Scientist: The target is large ribosomal subunit protein bL20 from Thermosipho africanus: MRVKNAVNAKKKRRKILKAVKGYHGALSRRYRLAKQAYIKAKKHAYVGRKLKKRDFRKLWITRINIAARNEGLKYNELIHGLKLAGVAINRKMLSELAVNDPESFKEYVNIAKQAIGK

The starting nanobody, numbered sequentially, is: QVQLVESGGGMVQPGGSLRLSCAASGFNFEAFSMSWVRRAPGKGPEWVSTIYGGSGRTYYADSVKGRFTISRDNAKNTLYLQMNSLKPEDTALYYCARTLPLSRGRFLFLHWGQGTQVTVSS

Here is the predicted structure of the unmutated complex.
């Protein structure tokens, strides 16, 4: 009885050690390579989304600036005046007003002019 | 600075009429959109109507279309709301608001008056 239990424990220990050696040797390399590729692909997707947002913002700013200059303000004057007046509107919505609803955009220009003393 | 003073509220029977007024000062009234907003007892604010600064284009909540008329007199810096065919559910505190449009049917409200009470009792 005692000999049987001792043999089983030693046999079990050897089996675990062999499995761990083979496992870490091959799968660790494949896992590490797959993880690196996954992280790299996730990083590239994140950077691509950031660049698209920046490009749309430049377009919005250009549209806002053109429309503001038609009403006698520079872009920076409009944004500063809206900030002084406490008007919370993002560049996307302001750009959409400039293109699609010039009447409403003019109201934003007028409140900015009043705030900066023009 | 900016002041908005509502008046013309009161008690009226169902089917009656009232004309609300809002005297505005401290800004270029004709350049800005103006709105009426109401607050019924136990409820949050409900947009009623807007008149645009430039074109004078008007918009109404579905609940008041055909019964209420928004107008303005830019020479007097005064906003009006003609309320006809009044119903008990029109009972509220009515506010005049200086407004900037965001999109059709959506508005920023910059400044508010104190409100005028309208009570429609059967």
């Amino acid at each position: 009885m005692r000999v049987k239990n001792a043999v089983n424990a030693k046999k079990k220990r050897r089996k675990i050690l062999k499995a761990v050696k083979g496992y870490h040797g091959a799968l660790s390399r494949r896992y590490r390579l797959a993880k690196q590729a996954y992280i790299k692909a996730k990083k590239h997707a994140y950077v691509g989304r950031k660049l698209k947002k920046r490009d749309f913002r430049k377009l919005w700013i250009t549209r806002i600036n053109i429309a503001a200059r038609n009403e006698g303000l520079k872009y920076n004057e409009l944004i500063h005046g809206l900030k002084l007046a406490g008007v919370a509107i993002n560049r996307k919505m302001l750009s959409e007003l400039a293109v699609n609803d010039p009447e409403s955009f003019k109201e934003y220009v007028n409140i900015a002019k009043q705030a900066i003393g023009k | 600075q900016v002041q908005l003073v509502e008046s013309g509220g009161g008690m009226v029977q169902p089917g009656g009429s009232l004309r609300l007024s809002c005297a505005a000062s401290g800004f270029n009234f004709e350049a800005f959109s103006m709105s009426w907003v109401r607050r019924a007892p136990g409820k949050g604010p409900e947009w009623v109507s807007t008149i645009y600064g430039g074109s004078g284009r008007t918009y109404y909540a579905d609940s008041v279309k055909g019964r209420f008329t928004i107008s303005r007199d830019n020479a007097k810096n005064t906003l009006y709301l003609q309320m006809n065919s009044l119903k008990p559910e029109d009972t509220a505190l009515y506010y005049c608001a200086r407004t900037l449009p965001l999109s059709r049917g959506r508005f920023l409200f910059l400044h508010w008056g104190q409100g005028t009470q309208v009570t429609v009792s059967s």

Colleague: All structures and binding outcomes here are computed predictions rather than measurements.

Scientist: Does Phe32His/Gly53His in the binder reduce its affinity?

Colleague: Yes, predicted affinity falls sharply, so the starting design remains our reference. In CDR1, Phe32 rests against target Asn110 and Ile111, while Gly53 in CDR2 makes a backbone hydrogen bond to target Glu107. The variant has no reliable pose, and neither histidine can be blamed alone.

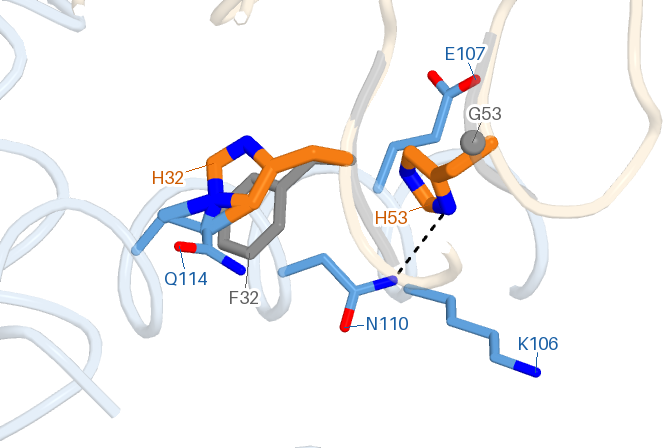
Phe32His/Gly53His near target Glu107 and Asn110, with old side chains gray, new ones orange and target residues blue. Dashes in these pictures mark polar contacts in a single prediction; the description keeps to bonds found in a majority of the models.

Scientist: With Asn28Arg/Gly54His, should the binder improve?

Colleague: No, expect a decline. Asn28 in CDR1 has no lasting contact, and Gly54 in CDR2 only grazes target Glu103. Larger side chains might disturb these loops, but the variant's placement is too uncertain to tell.

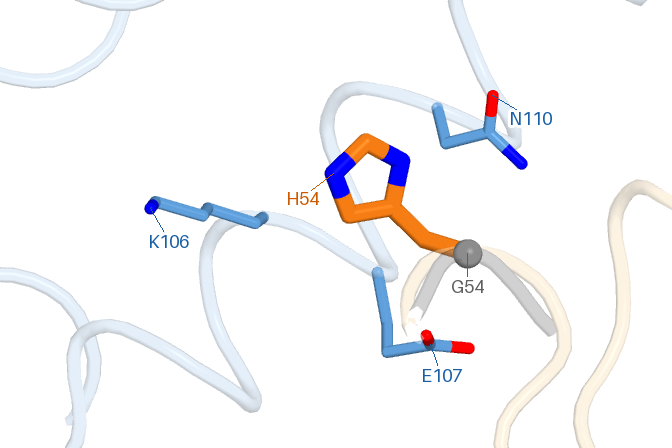
Gly54His near target Lys106, Glu107 and Asn110.

Scientist: Does Glu30Asp make the association less stable?

Colleague: Yes, the modelled association is less stable. Neither acid at this CDR1 position steadily touches the target. New contacts appear elsewhere, including a salt bridge from binder Arg57 to target Asp101, so the contacts don't explain the decline.

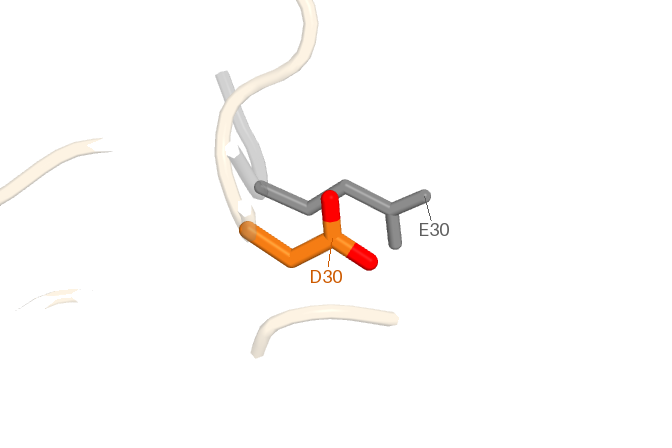
Glu30Asp, with no target residue close enough to draw.

Scientist: Is binding lost with Phe32Tyr?

Colleague: Yes, predicted binding declines steeply, leaving no dependable pose. Tyrosine adds just a hydroxyl to the ring lying against target Asn110 and Ile111. That spot may lack the room or the hydrogen-bond partner a buried hydroxyl needs.

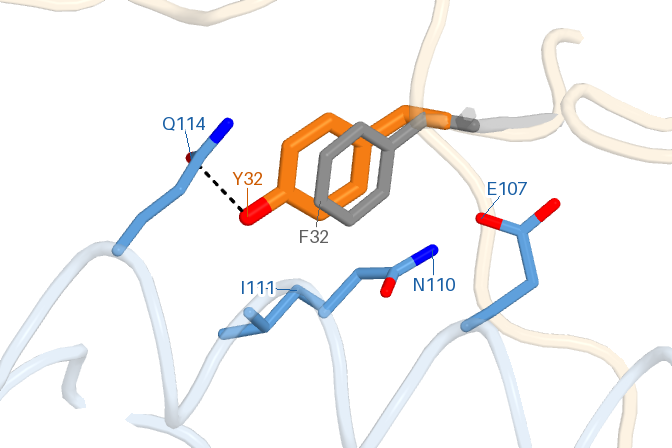
Phe32Tyr near target Asn110 and Ile111.

Scientist: Is it correct that Phe27Arg/Leu100Ile outperforms the reference?

Colleague: No, it is predicted to underperform badly. Phe27 in CDR1 brushes target Gln114, while Leu100 in CDR3 nestles among target Val87, Glu107, Tyr108 and Ile111. The variant cannot be placed confidently. Arginine might unsettle CDR1, or isoleucine's branch near the backbone might fit poorly.

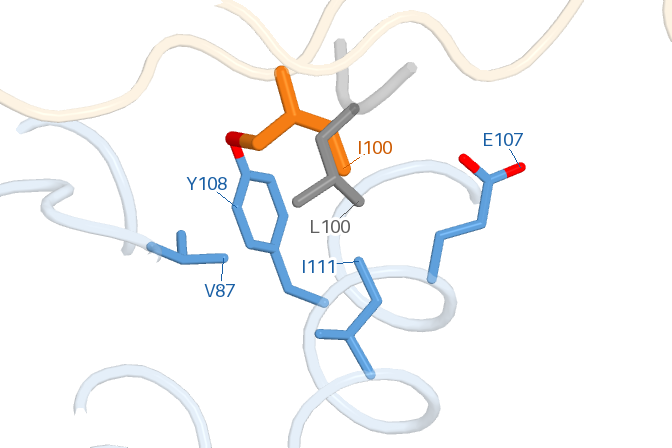
Leu100Ile among target Val87, Glu107, Tyr108 and Ile111.

Scientist: What would you expect Gly54Val/Ser103Gly to do to binding?

Colleague: I'd expect much stronger binding, and this becomes the reference. Where glycine hardly made contact, Val54 lies against target Glu107 and Asn110, its backbone hydrogen-bonding to that glutamate. In CDR3, Ser103 had no steady partner, whereas Gly103 skims target Leu97 and Asp101.

The pose shifts too: binder Ala31 meets target Ile111, and binder Phe32 reaches target Val87. Covering these nonpolar side chains may outweigh the backbone hydrogen bonds lost elsewhere, though this round cannot separate the two changes.

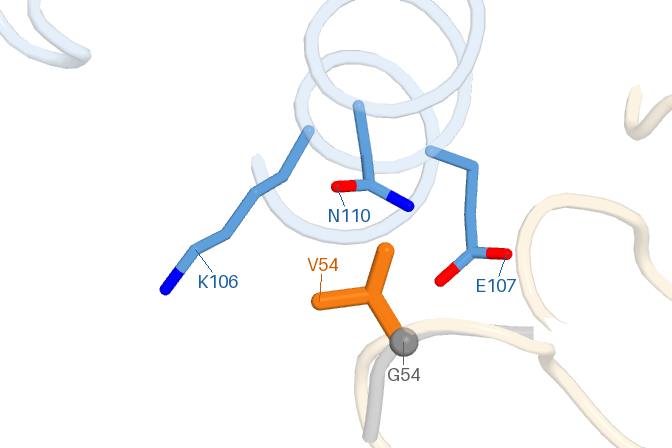
Gly54Val near target Lys106, Glu107 and Asn110.

Scientist: Does Val54Asn/Gly103Trp reduce affinity?

Colleague: Yes, computed affinity drops greatly. Binder Asn54 hydrogen-bonds to target Asn110 but lacks valine's backbone bond to target Glu107, and binder Trp103 leans on target Asn100. The nonpolar contacts just gained by binder Ala31 and Phe32 disappear, which may account for the drop.

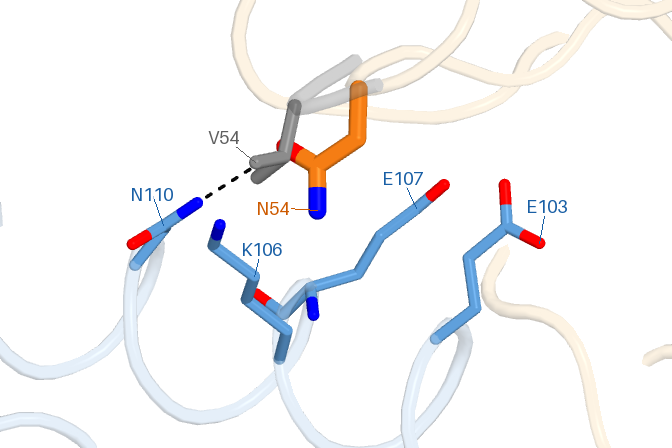
Val54Asn near target Glu107 and Asn110.

Scientist: If we introduce Ser55Tyr/Gly103Lys, should we expect improvement?

Colleague: No, expect a large decline, with no trustworthy pose. In the reference, Ser55 of CDR2 hydrogen-bonds to target Glu103 and, through its backbone, to target Glu107. Tyrosine could disrupt that arrangement, or binder position 103 may tolerate lysine's bulk poorly.

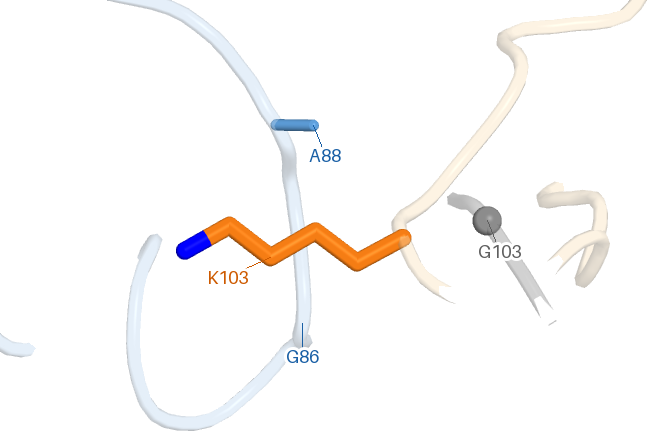
Gly103Lys near target Gly86 and Ala88.

Scientist: Does Ala31Val/Gly53Ala destabilize the association?

Colleague: No, it is predicted to become more stable, and both changes carry forward. Binder residue 31 moves its contact from target Ile111 to Gln114, while Ala53 keeps glycine's backbone bond to target Glu107. Binder Asn28 and Ser55 each lose a hydrogen bond. Valine's greater reach along the helix, or a stiffer CDR2, might compensate.

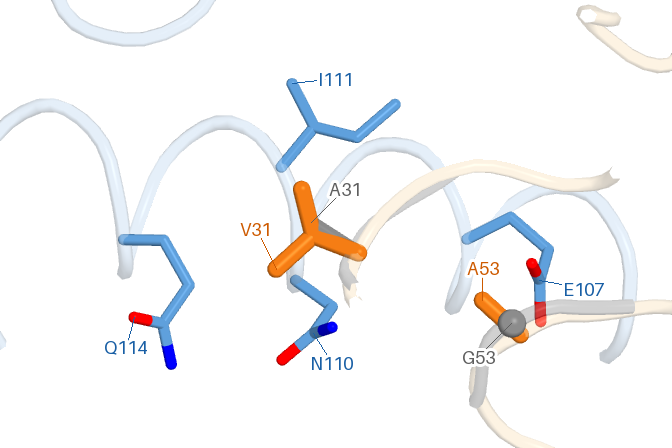
Ala31Val/Gly53Ala near target Glu107, Ile111 and Gln114.

Scientist: Is binding lost with Tyr52Ser?

Colleague: It declines in the prediction. Tyr52 in CDR2 spreads across target Glu103, Ser104 and Glu107, hydrogen-bonding to the serine. Its small replacement scarcely reaches Glu107, and binder Ala53 and Val54 lose their backbone bonds to that glutamate. The ring probably both covers the helix and positions the loop.

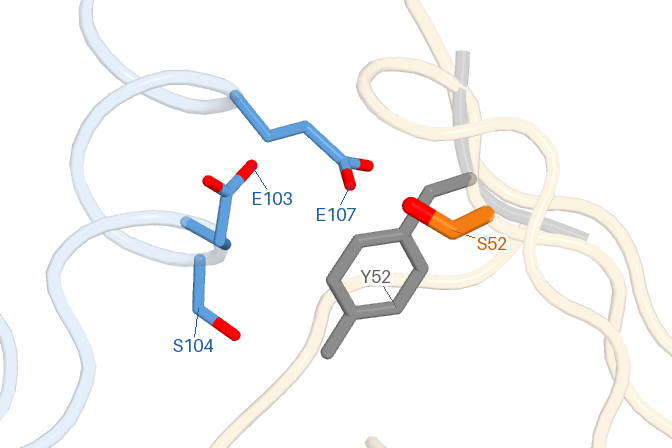
Tyr52Ser near target Glu103, Ser104 and Glu107.

Scientist: Is it fair to say Ser33Ala outperforms the reference?

Colleague: Yes, by a slight predicted margin, making it the new reference. This CDR1 serine hydrogen-bonds to target Glu107, which alanine only brushes, but binder Val31 gains contact with target Ile111. Perhaps that hydrogen bond hardly repays the cost of stripping water from the hydroxyl.

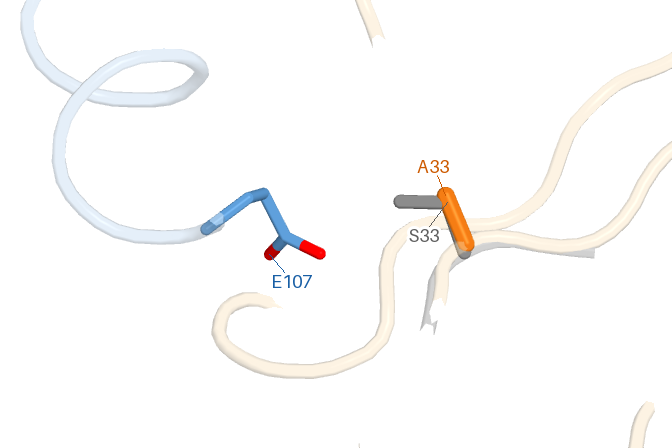
Ser33Ala beside target Glu107.

Scientist: What should Ala53Gly/Val54Gly do to binding strength?

Colleague: Probably nothing, by the prediction, so the reference stays. Both glycines keep the backbone bonds to target Glu107. Valine's packing goes, but other contacts appear, including a hydrogen bond from binder Asn28 to target Gln114. This hints that Ser103Gly and Ala31Val mattered more in their rounds, though neither is tested alone.

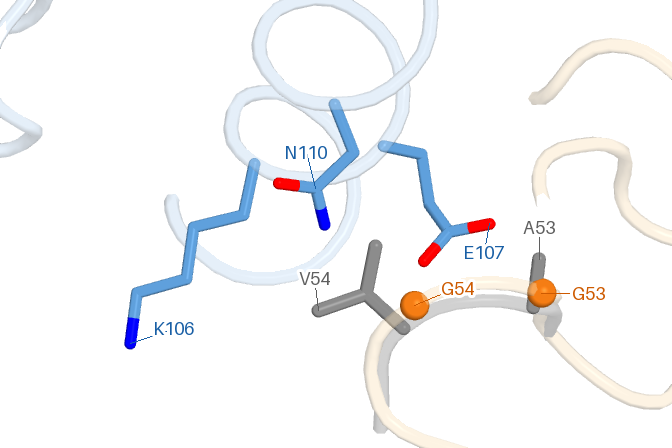
Ala53Gly/Val54Gly near target Lys106, Glu107 and Asn110.

Scientist: Does Pro101Thr/Leu102Lys lower affinity?

Colleague: Yes, modelled affinity is far lower. In CDR3, Pro101 fits against target Ser104, Glu107 and Tyr108, with a backbone bond to the tyrosine, and Leu102 covers target Met93. The variant sits differently: Thr101 hydrogen-bonds to target Asp101, Glu103 and Ser104, and Lys102 to the backbone of target Asn100. These polar links apparently cannot replace the nonpolar fit.

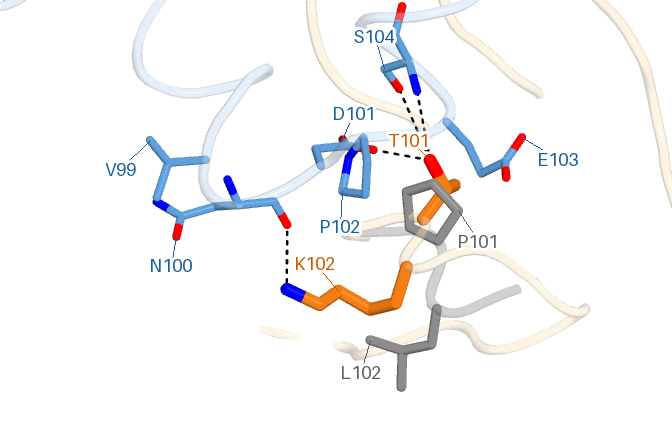
Pro101Thr/Leu102Lys near target Asn100, Asp101, Glu103 and Ser104.

Scientist: Should Tyr52Phe/Val54Gly improve the binder?

Colleague: No, expect no meaningful difference. Phe52 still lies on target Glu103 and Glu107 but loses tyrosine's contacts with target Ser104. Gly54 gives up valine's packing and keeps the backbone bond. The hydroxyl therefore looks dispensable, although new contacts from binder Asn28, Arg57 and Arg104 may compensate.

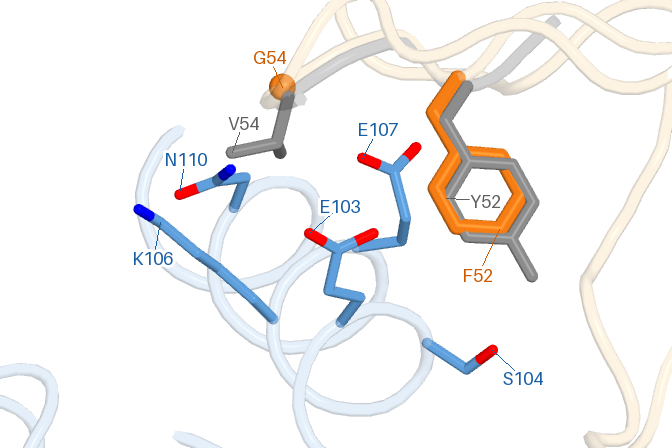
Tyr52Phe/Val54Gly near target Glu103, Ser104 and Glu107.

Scientist: Which design is best overall?

Colleague: The one carrying Ala31Val/Ser33Ala/Gly53Ala/Gly54Val/Ser103Gly, which has a confidently modelled interface and is predicted to bind far better than the start: QVQLVESGGGMVQPGGSLRLSCAASGFNFEVFAMSWVRRAPGKGPEWVSTIYAVSGRTYYADSVKGRFTISRDNAKNTLYLQMNSLKPEDTALYYCARTLPLGRGRFLFLHWGQGTQVTVSS

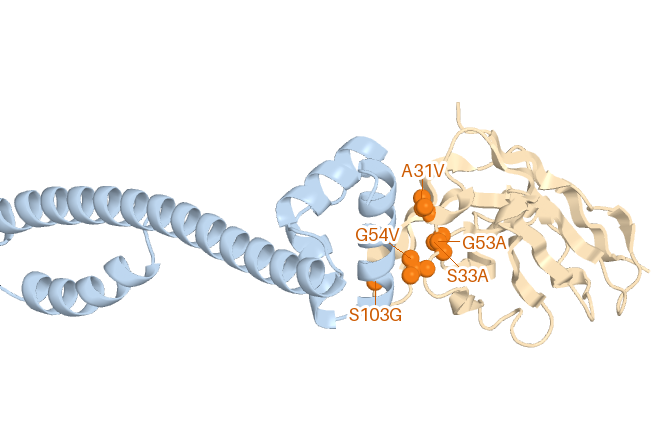
The final complex, with the target pale blue, the binder pale orange and side chains that differ from the start as orange spheres.

Scientist: So what does this target want from a binder?

Colleague: The predictions favor nonpolar cover for target Val87, Met93, Tyr108 and Ile111, supplied by binder Val31, Phe32, Leu100, Pro101 and Leu102. In CDR2, they favor an aromatic ring at 52 and small residues at 53 and 54 whose backbones hydrogen-bond to target Glu107. Binder Arg57 and Tyr59 add a salt bridge and a hydrogen bond to target Glu103, though neither is varied. In the binder, alanine is slightly preferred at 33, and glycine appears to suit 103.

They argue against adding a hydroxyl to binder Phe32 or removing the ring at 52. Less certainly, since those changes come in pairs, they disfavor polar replacements at binder 101 and 102, isoleucine at 100 and bulk at 103.